# Mutating an antibody Fv against a YopX domain protein

The surface covered by this antibody Fv, on a bacterial YopX protein domain-containing protein, consisted of several β-strands and their adjoining loops. The strands displayed phenylalanines and isoleucines among polar residues, while the loops were rich in lysine and aspartate.

Target sequence: MMIKDILGNYSIIGTNQNESDETYNGTLSLSLDEKNRIIAKWLINKSQEQFGVGFFKENILVINFNYVGDENNTYFGTVVYKCFTKDILEGFWSEEYGNPQFLGSENCFRIKDKKELPS

Starting Fv: VH: QVQLVQSGAEVKKPGASVKVSCKAFGYTFTENLMHWVRQAPGQGLEWVGWIFPARGLKNYAQKFQGRVTMTRDTSISTAYMELSRLRSDDTAVYYCARDFFTRDEEEIWGQGTMVTVSS VL: DIQMTQSPSSVSASVGDRVTIACRASESIGNGLNWYQQRPGKAPQLLIYAASRLMSGVPSRFSGSGSGTDFTLTINSLQPEDFATYYCQQENNSIYTFGGGTKLEIK

Backbone model:
């Protein structure tokens, strides 16, 4: 599949980088900038915004993400998505200071969005 | 050619469990979400949950947490929904439905399975 | 889970009328809202997705609008085959919630 096939908006469900089975929900937006870099924007649990820049190769999407957390600190991590289809992304992630014995998970399911050229 | 064929009607007593099957034909079973939706006689539609067959990942409506289990067998392209501790208000037609991701595909519903719970 | 409130619960109208059905989400769902039609004895059928986009084969007299929390399905020039129950349904946050339905009856 091509990079443009995976662009758009996704509903997400994931688990944190710990031993808990507790899930989080949110949305992911994938777009391109003017240099064709992948730009990712998340909204997690309706409140936390996260941002990332990534690349796509051989159905693998890799994004370096960041967000502002407690005490105005910026946290960094990496998420890797296997693009199972153009509509379903299966991911695992790790944060810089996360417990290295665990990976977070994140599954993304395209929200129905049909872009049409003007007629 | 694409269709979902569900198991036959069931009559159960309160407190029992029921397991409804949904066999997929004419598409790649593992590439789409499978939803379960029910409708009590004369009532509206109620989402029960979804399963992602490739991985068995699932998400249930809060109302059904703890009573519903969704599973699948990818070798026979079949999804299952089991509802336990049945009550008379679980009497409904239970549908499976393939989610719609691509603009050229139709959302496909099974024929429905009537589950009757009576004392 | 997100609650979907649909109104009215029923409406009576004549062939040729314009009918409007409202749907409100308990929190913003962007444009992640679908409209279904269900005829008696049949499985539901998707009419509109992404709030306003018609499925293939759906007549142009159907239209959807709205974003965020407030959404509308409009049928212009009602036809006899439009006699059915209509449901809104949201698909944000991996949770799928239906509205209570609107039964459209012909007078």
């Amino acid at each position: 599949m091509m990079i443009k096939d995976i662009l758009g908006n996704y509903s997400i469900i994931g688990t944190n980088q710990n031993e808990s089975d507790e899930t989080y929900n949110g949305t992911l937006s994938l777009s391109l900038d003017e240099k064709n870099r992948i730009i990712a924007k998340w909204l997690i649990n309706k409140s936390q915004e996260q941002f990332g820049v990534g690349f796509f190769k051989e159905n693998i999407l890799v994004i370096n993400f960041n967000y502002v957390g407690d005490e105005n600190n910026t946290y960094f991590g990496t998420v890797v998505y296997k693009c199972f289809t153009k509509d379903i992304l299966e991911g695992f992630w790790s944060e810089e200071y996360g417990n290295p014995q665990f990976l977070g998970s994140e599954n993304c399911f395209r929200i129905k969005d049909k872009k049409e050229l003007p007629s | 050619q694409v269709q979902l064929v569900q198991s036959g009607a069931e009559v159960k007593k309160p407190g029992a469990s029921v397991k409804v099957s949904c066999k997929a034909f004419g598409y790649t079973f593992t590439e789409n979400l499978m939803h379960w939706v029910r409708q009590a006689p004369g009532q509206g539609l109620e989402w029960v949950g979804w399963i992602f067959p490739a991985r068995g990942l699932k998400n249930y409506a809060q109302k059904f947490q703890g009573r519903v289990t969704m599973t699948r067998d990818t070798s026979i392209s079949t999804a299952y929904m089991e509802l336990s501790r049945l009550r008379s208000d679980d009497t409904a037609v239970y549908y499976c439905a393939r989610d719609f991701f691509t603009r050229d595909e139709e959302e496909i519903w099974g024929q429905g399975t009537m589950v009757t719970v009576s004392s | 889970d997100i609650q979907m409130t649909q109104s009215p619960s029923s409406v009576s109208a004549s062939v040729g009328d314009r009918v409007t059905i409202a749907c409100r989400a308990s929190e913003s769902i962007g444009n992640g809202l679908n409209w279904y039609q269900q005829r008696p004895g049949k499985a539901p059928q998707l009419l509109i997705y992404a709030a306003s986009r018609l499925m293939s084969g759906v007549p142009s007299r159907f239209s959807g609008s709205g974003s965020g929390t407030d959404f509308t399905l409009t049928i212009n020039s009602l036809q006899p085959e439009d006699f059915a129950t209509y449901y809104c349904q949201q698909e944000n946050n991996s949770i799928y919630t239906f509205g209570g339905g609107t039964k459209l009856e012909i007078k």

Residues are numbered sequentially along each chain, without an antibody numbering scheme, and Fv residues are labeled heavy or light. All structures and changes in binding were computed, and none has been checked by experiment. Each mutant was compared with its parent, the best design up to that point.

## 1. Heavy 100 and 101

The first mutant changed heavy phenylalanine 100 to tyrosine and heavy phenylalanine 101 to isoleucine, both in CDR-H3. The former had rested against target Lys112, the latter against target Asp87, Ile88 and Arg110. Predicted affinity fell sharply, and the starting design was kept.

No reliable bound arrangement emerged. Either the added hydroxyl or the loss of a ring could have disturbed the loop's fit.

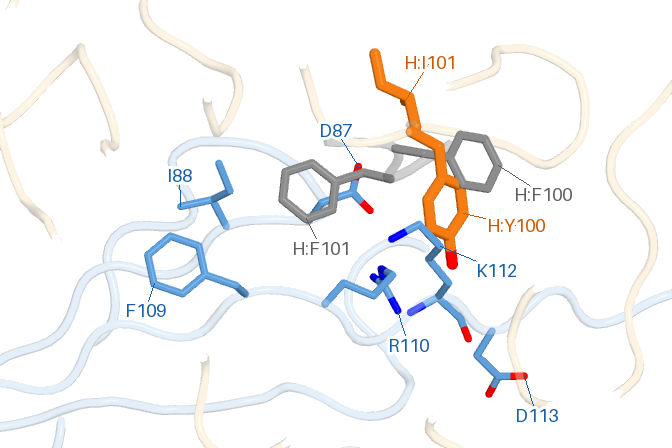
Heavy phenylalanine 100 to tyrosine and phenylalanine 101 to isoleucine, overlaid on the parent's pose, with old side chains gray, new ones orange, and target residues including Asp87, Ile88 and Lys112 blue. Throughout, dashed lines are the polar contacts of just the one model drawn; the text follows the consensus of the predictions, so the two can differ.

## 2. Heavy 101 and light 91

Heavy phenylalanine 101 to arginine was paired with light glutamate 91 to asparagine in CDR-L3. The ring had lain against target Asp87, Ile88 and Arg110. The glutamate had touched target Ile111 and held Lys112 through a salt bridge and a hydrogen bond to its backbone. The pair was predicted to be strongly deleterious and was dropped.

The Fv could not be placed with confidence. Removing both an aromatic contact and a charge pair plausibly cost too much, though their shares were unresolved.

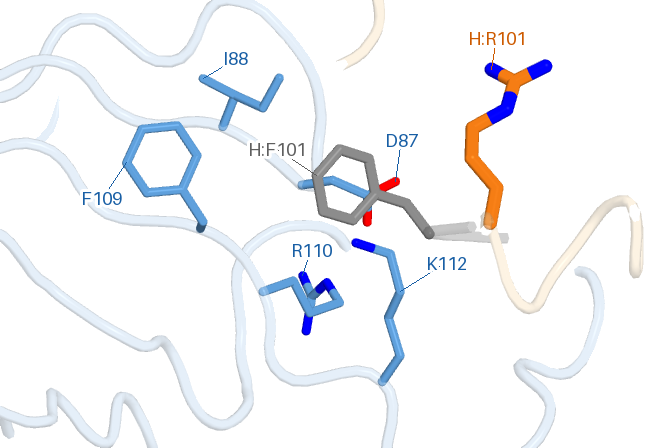
Heavy phenylalanine 101 to arginine, near target Asp87, Ile88, Phe109 and Arg110.

## 3. Light 94

Mutating light serine 94 to leucine replaced a CDR-L3 residue that had hydrogen-bonded to target Ser11. Predicted affinity rose, and this mutant became the parent.

The leucine nestled against target Ser11, Ile13 and Phe109. Covering this largely nonpolar patch probably outweighed the lost hydrogen bonds, which water can readily replace. Elsewhere, light Glu27 and Glu91 lost some contacts, and heavy Glu105 came near the like-charged target Asp87.

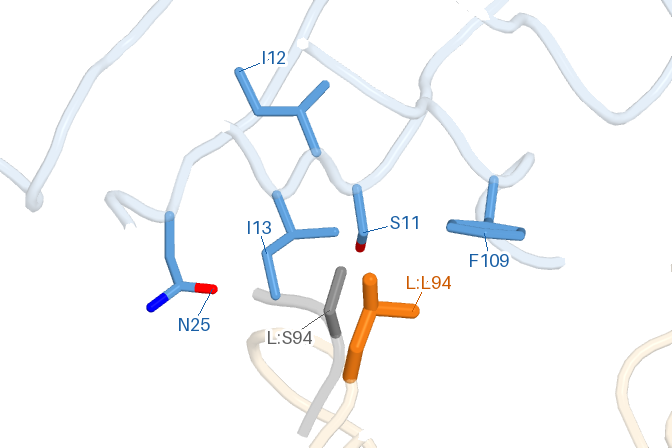
Light serine 94 to leucine, beside target Ser11, Ile13 and Phe109.

## 4. Heavy 55 and light 94

This mutant combined heavy arginine 55 to lysine in CDR-H2 with light leucine 94 to tyrosine. The arginine had formed a salt bridge with target Glu90, and the leucine had covered target Ser11, Ile13 and Phe109. The combination was predicted to impair binding severely, so the parent stayed.

Its bound position was uncertain. Lysine preserves charge but offers different hydrogen-bonding geometry, and tyrosine may have been too bulky for the leucine's site.

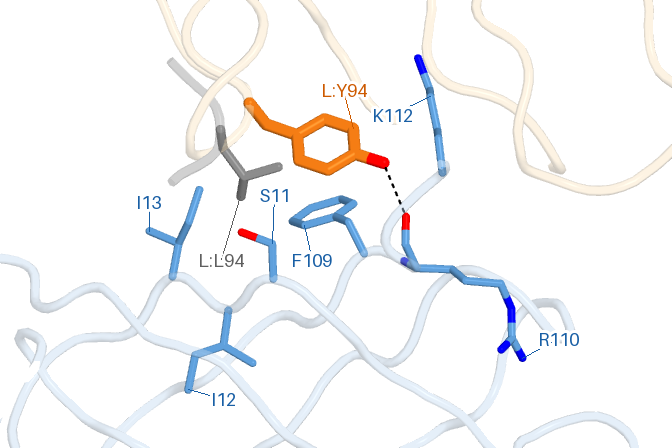
Light leucine 94 to tyrosine, with target Ser11, Ile13 and Phe109.

## 5. Heavy 32

In CDR-H1, heavy asparagine 32, which had only grazed target Ile88, was mutated to phenylalanine. The mutation was predicted to be beneficial and was carried forward.

The ring made no persistent contact with the target, so contacts did not explain the gain. It may have helped support the antibody's own loops.

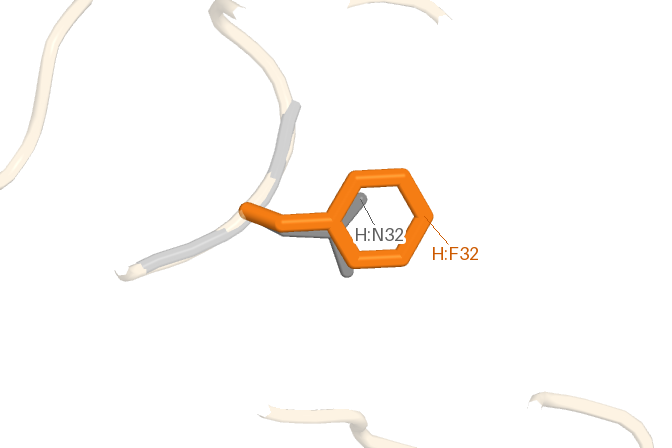
Heavy asparagine 32 to phenylalanine, with no target residue near enough to draw.

## 6. Heavy 55

Heavy arginine 55, the salt-bridge partner of target Glu90, was changed to serine. Predicted affinity decreased, and arginine was retained.

The serine hydrogen-bonded to target Glu90 and touched Phe84, while the Fv shifted. Heavy Arg103 gained a salt bridge to target Asp87, but heavy Asp99 lost its own to target Lys112, and heavy Phe52 and Phe101 each lost some packing. A short, neutral side chain apparently could not stand in for arginine's reach and charge.

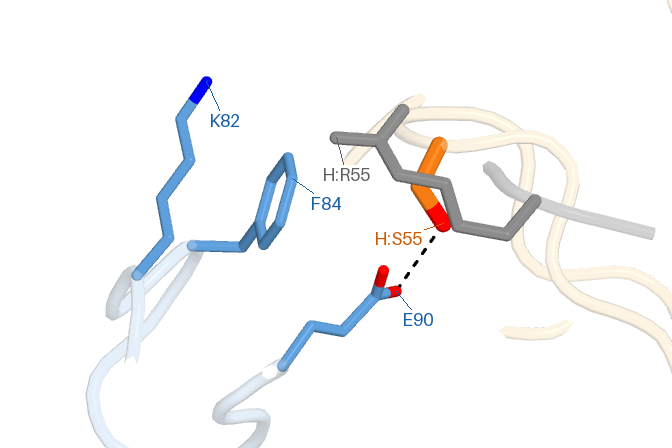
Heavy arginine 55 to serine, near target Lys82, Phe84 and Glu90.

## 7. Heavy 103 and light 92

Heavy arginine 103 to proline in CDR-H3 accompanied light asparagine 92 to leucine in CDR-L3. The arginine had just brushed target Glu116, and the asparagine had no stable target partner. Together they were predicted to improve binding, and both entered the parent.

The new contacts were marginal, proline with target Asp113 and leucine with target Lys46, and explained little. Proline might have stiffened its loop, but neither mutation was tested alone.

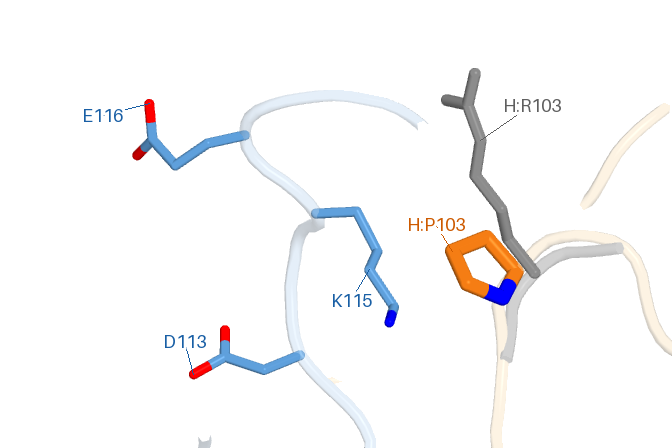
Heavy arginine 103 to proline, alongside target Asp113, Lys115 and Glu116.

## 8. Light 32

Light glycine 32, a CDR-L1 residue without lasting target contact, was mutated to arginine. Predicted affinity increased, giving a new parent.

The arginine hydrogen-bonded to target Ser11 and lay against Ile111, while heavy Trp50 picked up contact with target Ile13. A long side chain with a polar tip likely spanned a gap that glycine had left open.

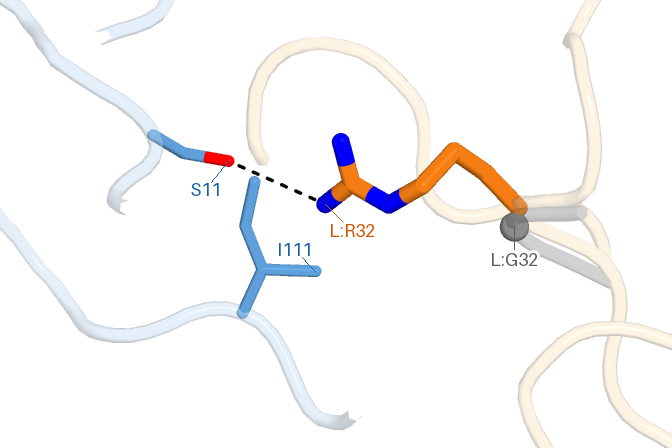
Light glycine 32 to arginine, with target Ser11 and Ile111.

## 9. Light 32 and 94

Light arginine 32 to asparagine was combined with light leucine 94 to phenylalanine. Both old residues had met target Ser11, with the arginine also reaching Ile111 and the leucine Ile13 and Phe109. Predicted affinity fell steeply, and neither mutation was kept.

No dependable complex was obtained. Asparagine may have been too short, or phenylalanine too large, as suspected for tyrosine at the same position.

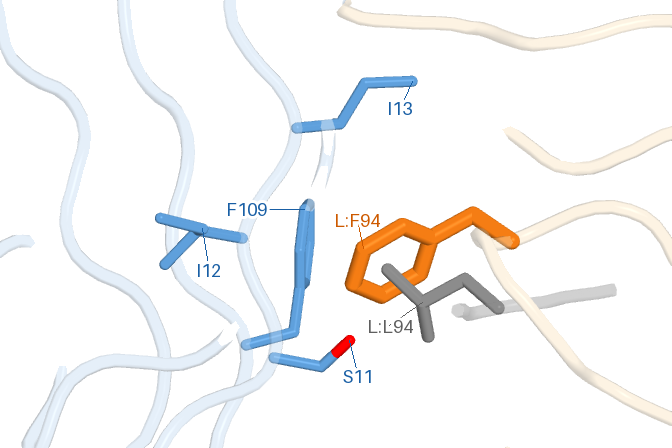
Light leucine 94 to phenylalanine, near target Ser11, Ile13 and Phe109.

## 10. Heavy 105 and light 92

The mutations were heavy glutamate 105 to arginine in CDR-H3 and light leucine 92 to isoleucine. The glutamate had sat near target Asp87, and the leucine had skimmed target Lys46. The mutant was predicted to be deleterious and was set aside.

The arginine lay near target Lys86, the isoleucine made no regular target contact, and heavy Trp50 lost target Ile13. Reversing the charge seemingly traded one repulsion for another, although its effect was not isolated.

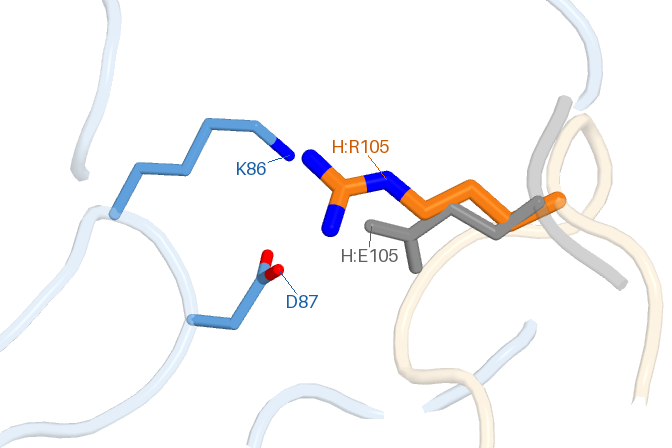
Heavy glutamate 105 to arginine, beside target Lys86 and Asp87.

## 11. Light 92 and 94

Light leucine 92 to phenylalanine and light leucine 94 to isoleucine were made together. The first leucine had lightly touched target Lys46, and the second had covered target Ser11, Ile13 and Phe109. Predicted affinity decreased greatly, leaving the parent in place.

The phenylalanine leaned on target Lys46, and the isoleucine kept its predecessor's partners. Heavy Arg55 gained contact with target Phe84, but heavy Trp50, Phe52 and Ala54 lost target Ile13, Phe109 and Phe84, respectively. Reshaping CDR-L3 may therefore have unsettled the heavy chain's packing.

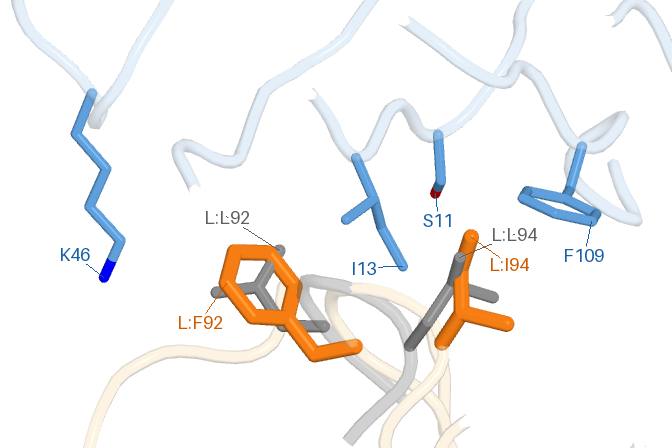
Light leucine 92 to phenylalanine and leucine 94 to isoleucine, with target Ser11, Ile13, Lys46 and Phe109.

## 12. Heavy 57

Heavy leucine 57 in CDR-H2, which had contacted target Asn107 and Phe109, was changed to phenylalanine. This was predicted to impair binding, and leucine stayed.

The ring still met target Asn107 but exchanged Phe109 for Glu90. An acidic neighbor was probably a poor replacement for a hydrophobic one.

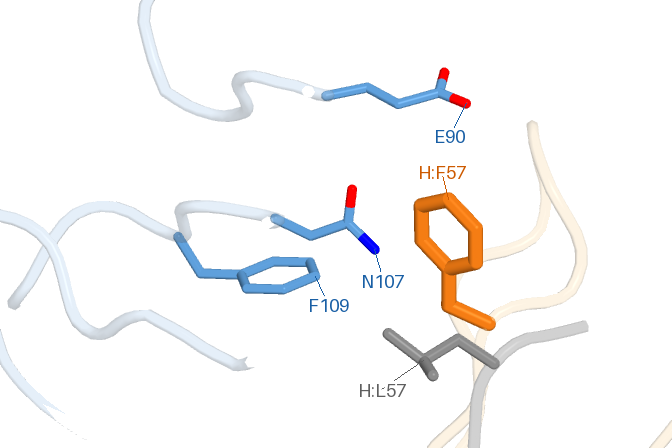
Heavy leucine 57 to phenylalanine, among target Glu90, Asn107 and Phe109.

## 13. Heavy 101

Heavy phenylalanine 101, by now touching target Asp87, Ile88, Phe109 and Arg110, was mutated to valine. The change was predicted to be highly deleterious and was discarded.

Of those partners, valine reached only Asp87. Hydrophobic character alone appeared insufficient without the ring's length and breadth.

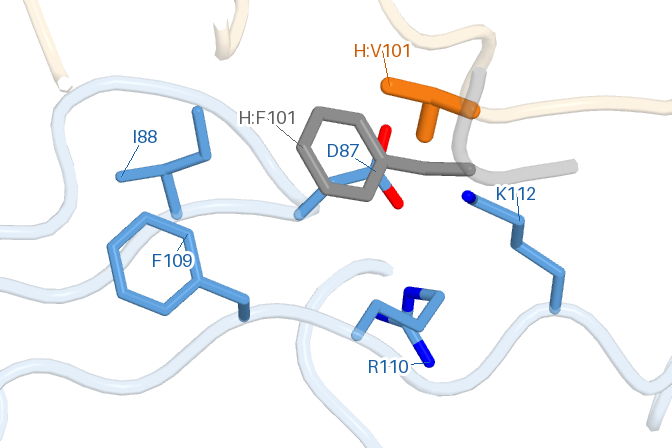
Heavy phenylalanine 101 to valine, with target Asp87, Ile88, Phe109 and Arg110.

## 14. Heavy 101

Heavy phenylalanine 101 to glutamate put an acid in place of the ring that spanned target Asp87, Ile88, Phe109 and Arg110. Predicted affinity fell far below that of the parent, which was retained.

The glutamate lost that packing and sat near target Asp87, presumably adding repulsion. Heavy Phe100 gained a backbone hydrogen bond with target Lys112, but light Glu91 lost its salt bridge to that lysine.

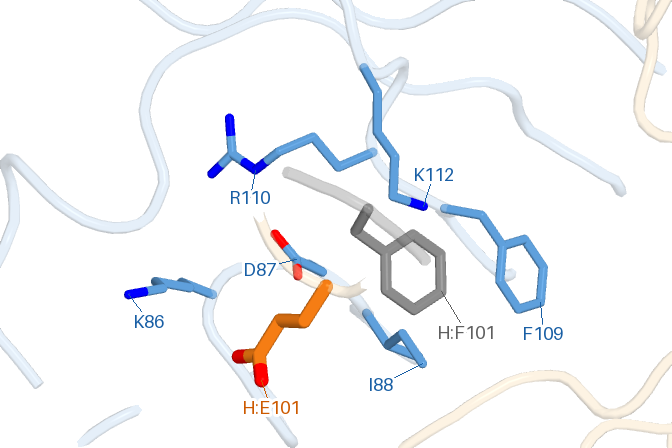
Heavy phenylalanine 101 to glutamate, near target Asp87, Ile88, Phe109 and Lys112.

## 15. Heavy 100 and light 92

Heavy phenylalanine 100 to isoleucine was joined by light leucine 92 to isoleucine. The ring had pressed against target Lys112, and the leucine had grazed target Lys46. Predicted affinity rose, and both mutations were kept.

Heavy Ile100 still contacted target Lys112, light Ile92 had no consistent target partner, and heavy Asp99 lost its salt bridge to that lysine. These contacts did not account for the gain, though they suggested that packing against the lysine did not require a ring.

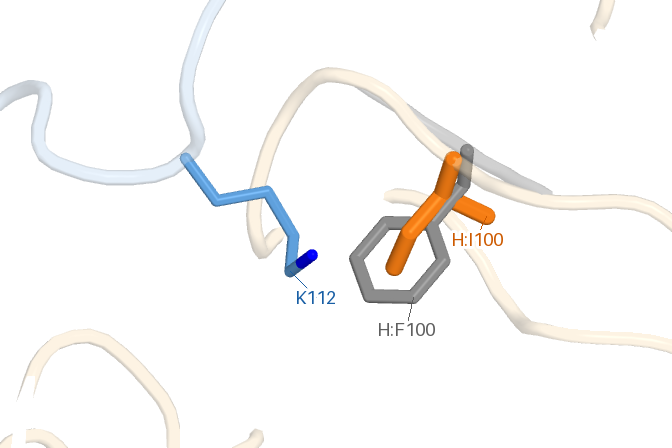
Heavy phenylalanine 100 to isoleucine, beside target Lys112.

## The resulting design

Mutant 15 was the best overall, with a confidently modeled interface and predicted binding far better than at the start. It carried heavy Phe32, Ile100 and Pro103, together with light Arg32, Ile92 and Leu94.

Final Fv: VH: QVQLVQSGAEVKKPGASVKVSCKAFGYTFTEFLMHWVRQAPGQGLEWVGWIFPARGLKNYAQKFQGRVTMTRDTSISTAYMELSRLRSDDTAVYYCARDIFTPDEEEIWGQGTMVTVSS VL: DIQMTQSPSSVSASVGDRVTIACRASESIGNRLNWYQQRPGKAPQLLIYAASRLMSGVPSRFSGSGSGTDFTLTINSLQPEDFATYYCQQEINLIYTFGGGTKLEIK

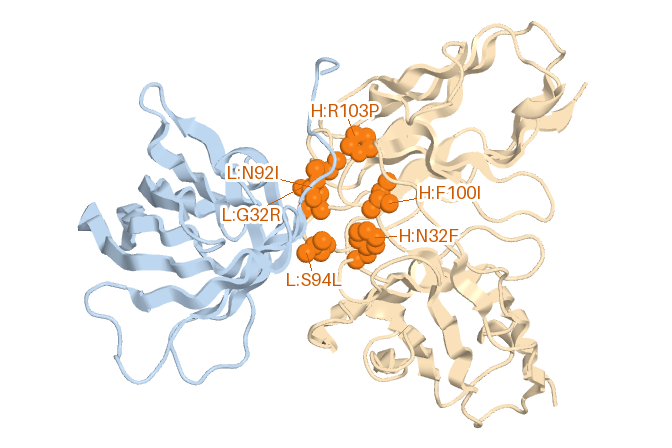
The whole final complex, with the target pale blue, the Fv pale orange and side chains that differ from the start as orange spheres.

## What this target wants from a binder

The predictions favored close-fitting nonpolar cover for target Ile13, Phe84, Ile88 and especially Phe109. Single mutations supported phenylalanine at heavy 101 and leucine at heavy 57 and light 94. Heavy Leu33 and Phe52 shared this patch but were never varied.

Around it, they favored long polar side chains: arginine at heavy 55 for target Glu90, and arginine at light 32 for target Ser11 and Ile111. Target Lys112 was held by light Glu91 and heavy Ile100, neither tested alone. Phenylalanine at heavy 32 was also preferred, despite lacking a steady target contact.

The predictions argued against a small or acidic residue at heavy 101, serine at heavy 55 and phenylalanine at heavy 57. With less certainty, because they came in pairs of mutations, they also disfavored aromatic residues at light 92 and 94, isoleucine at light 94, and arginine at heavy 105, where the adjacent target Lys86 and Asp87 presented a like charge to either sign.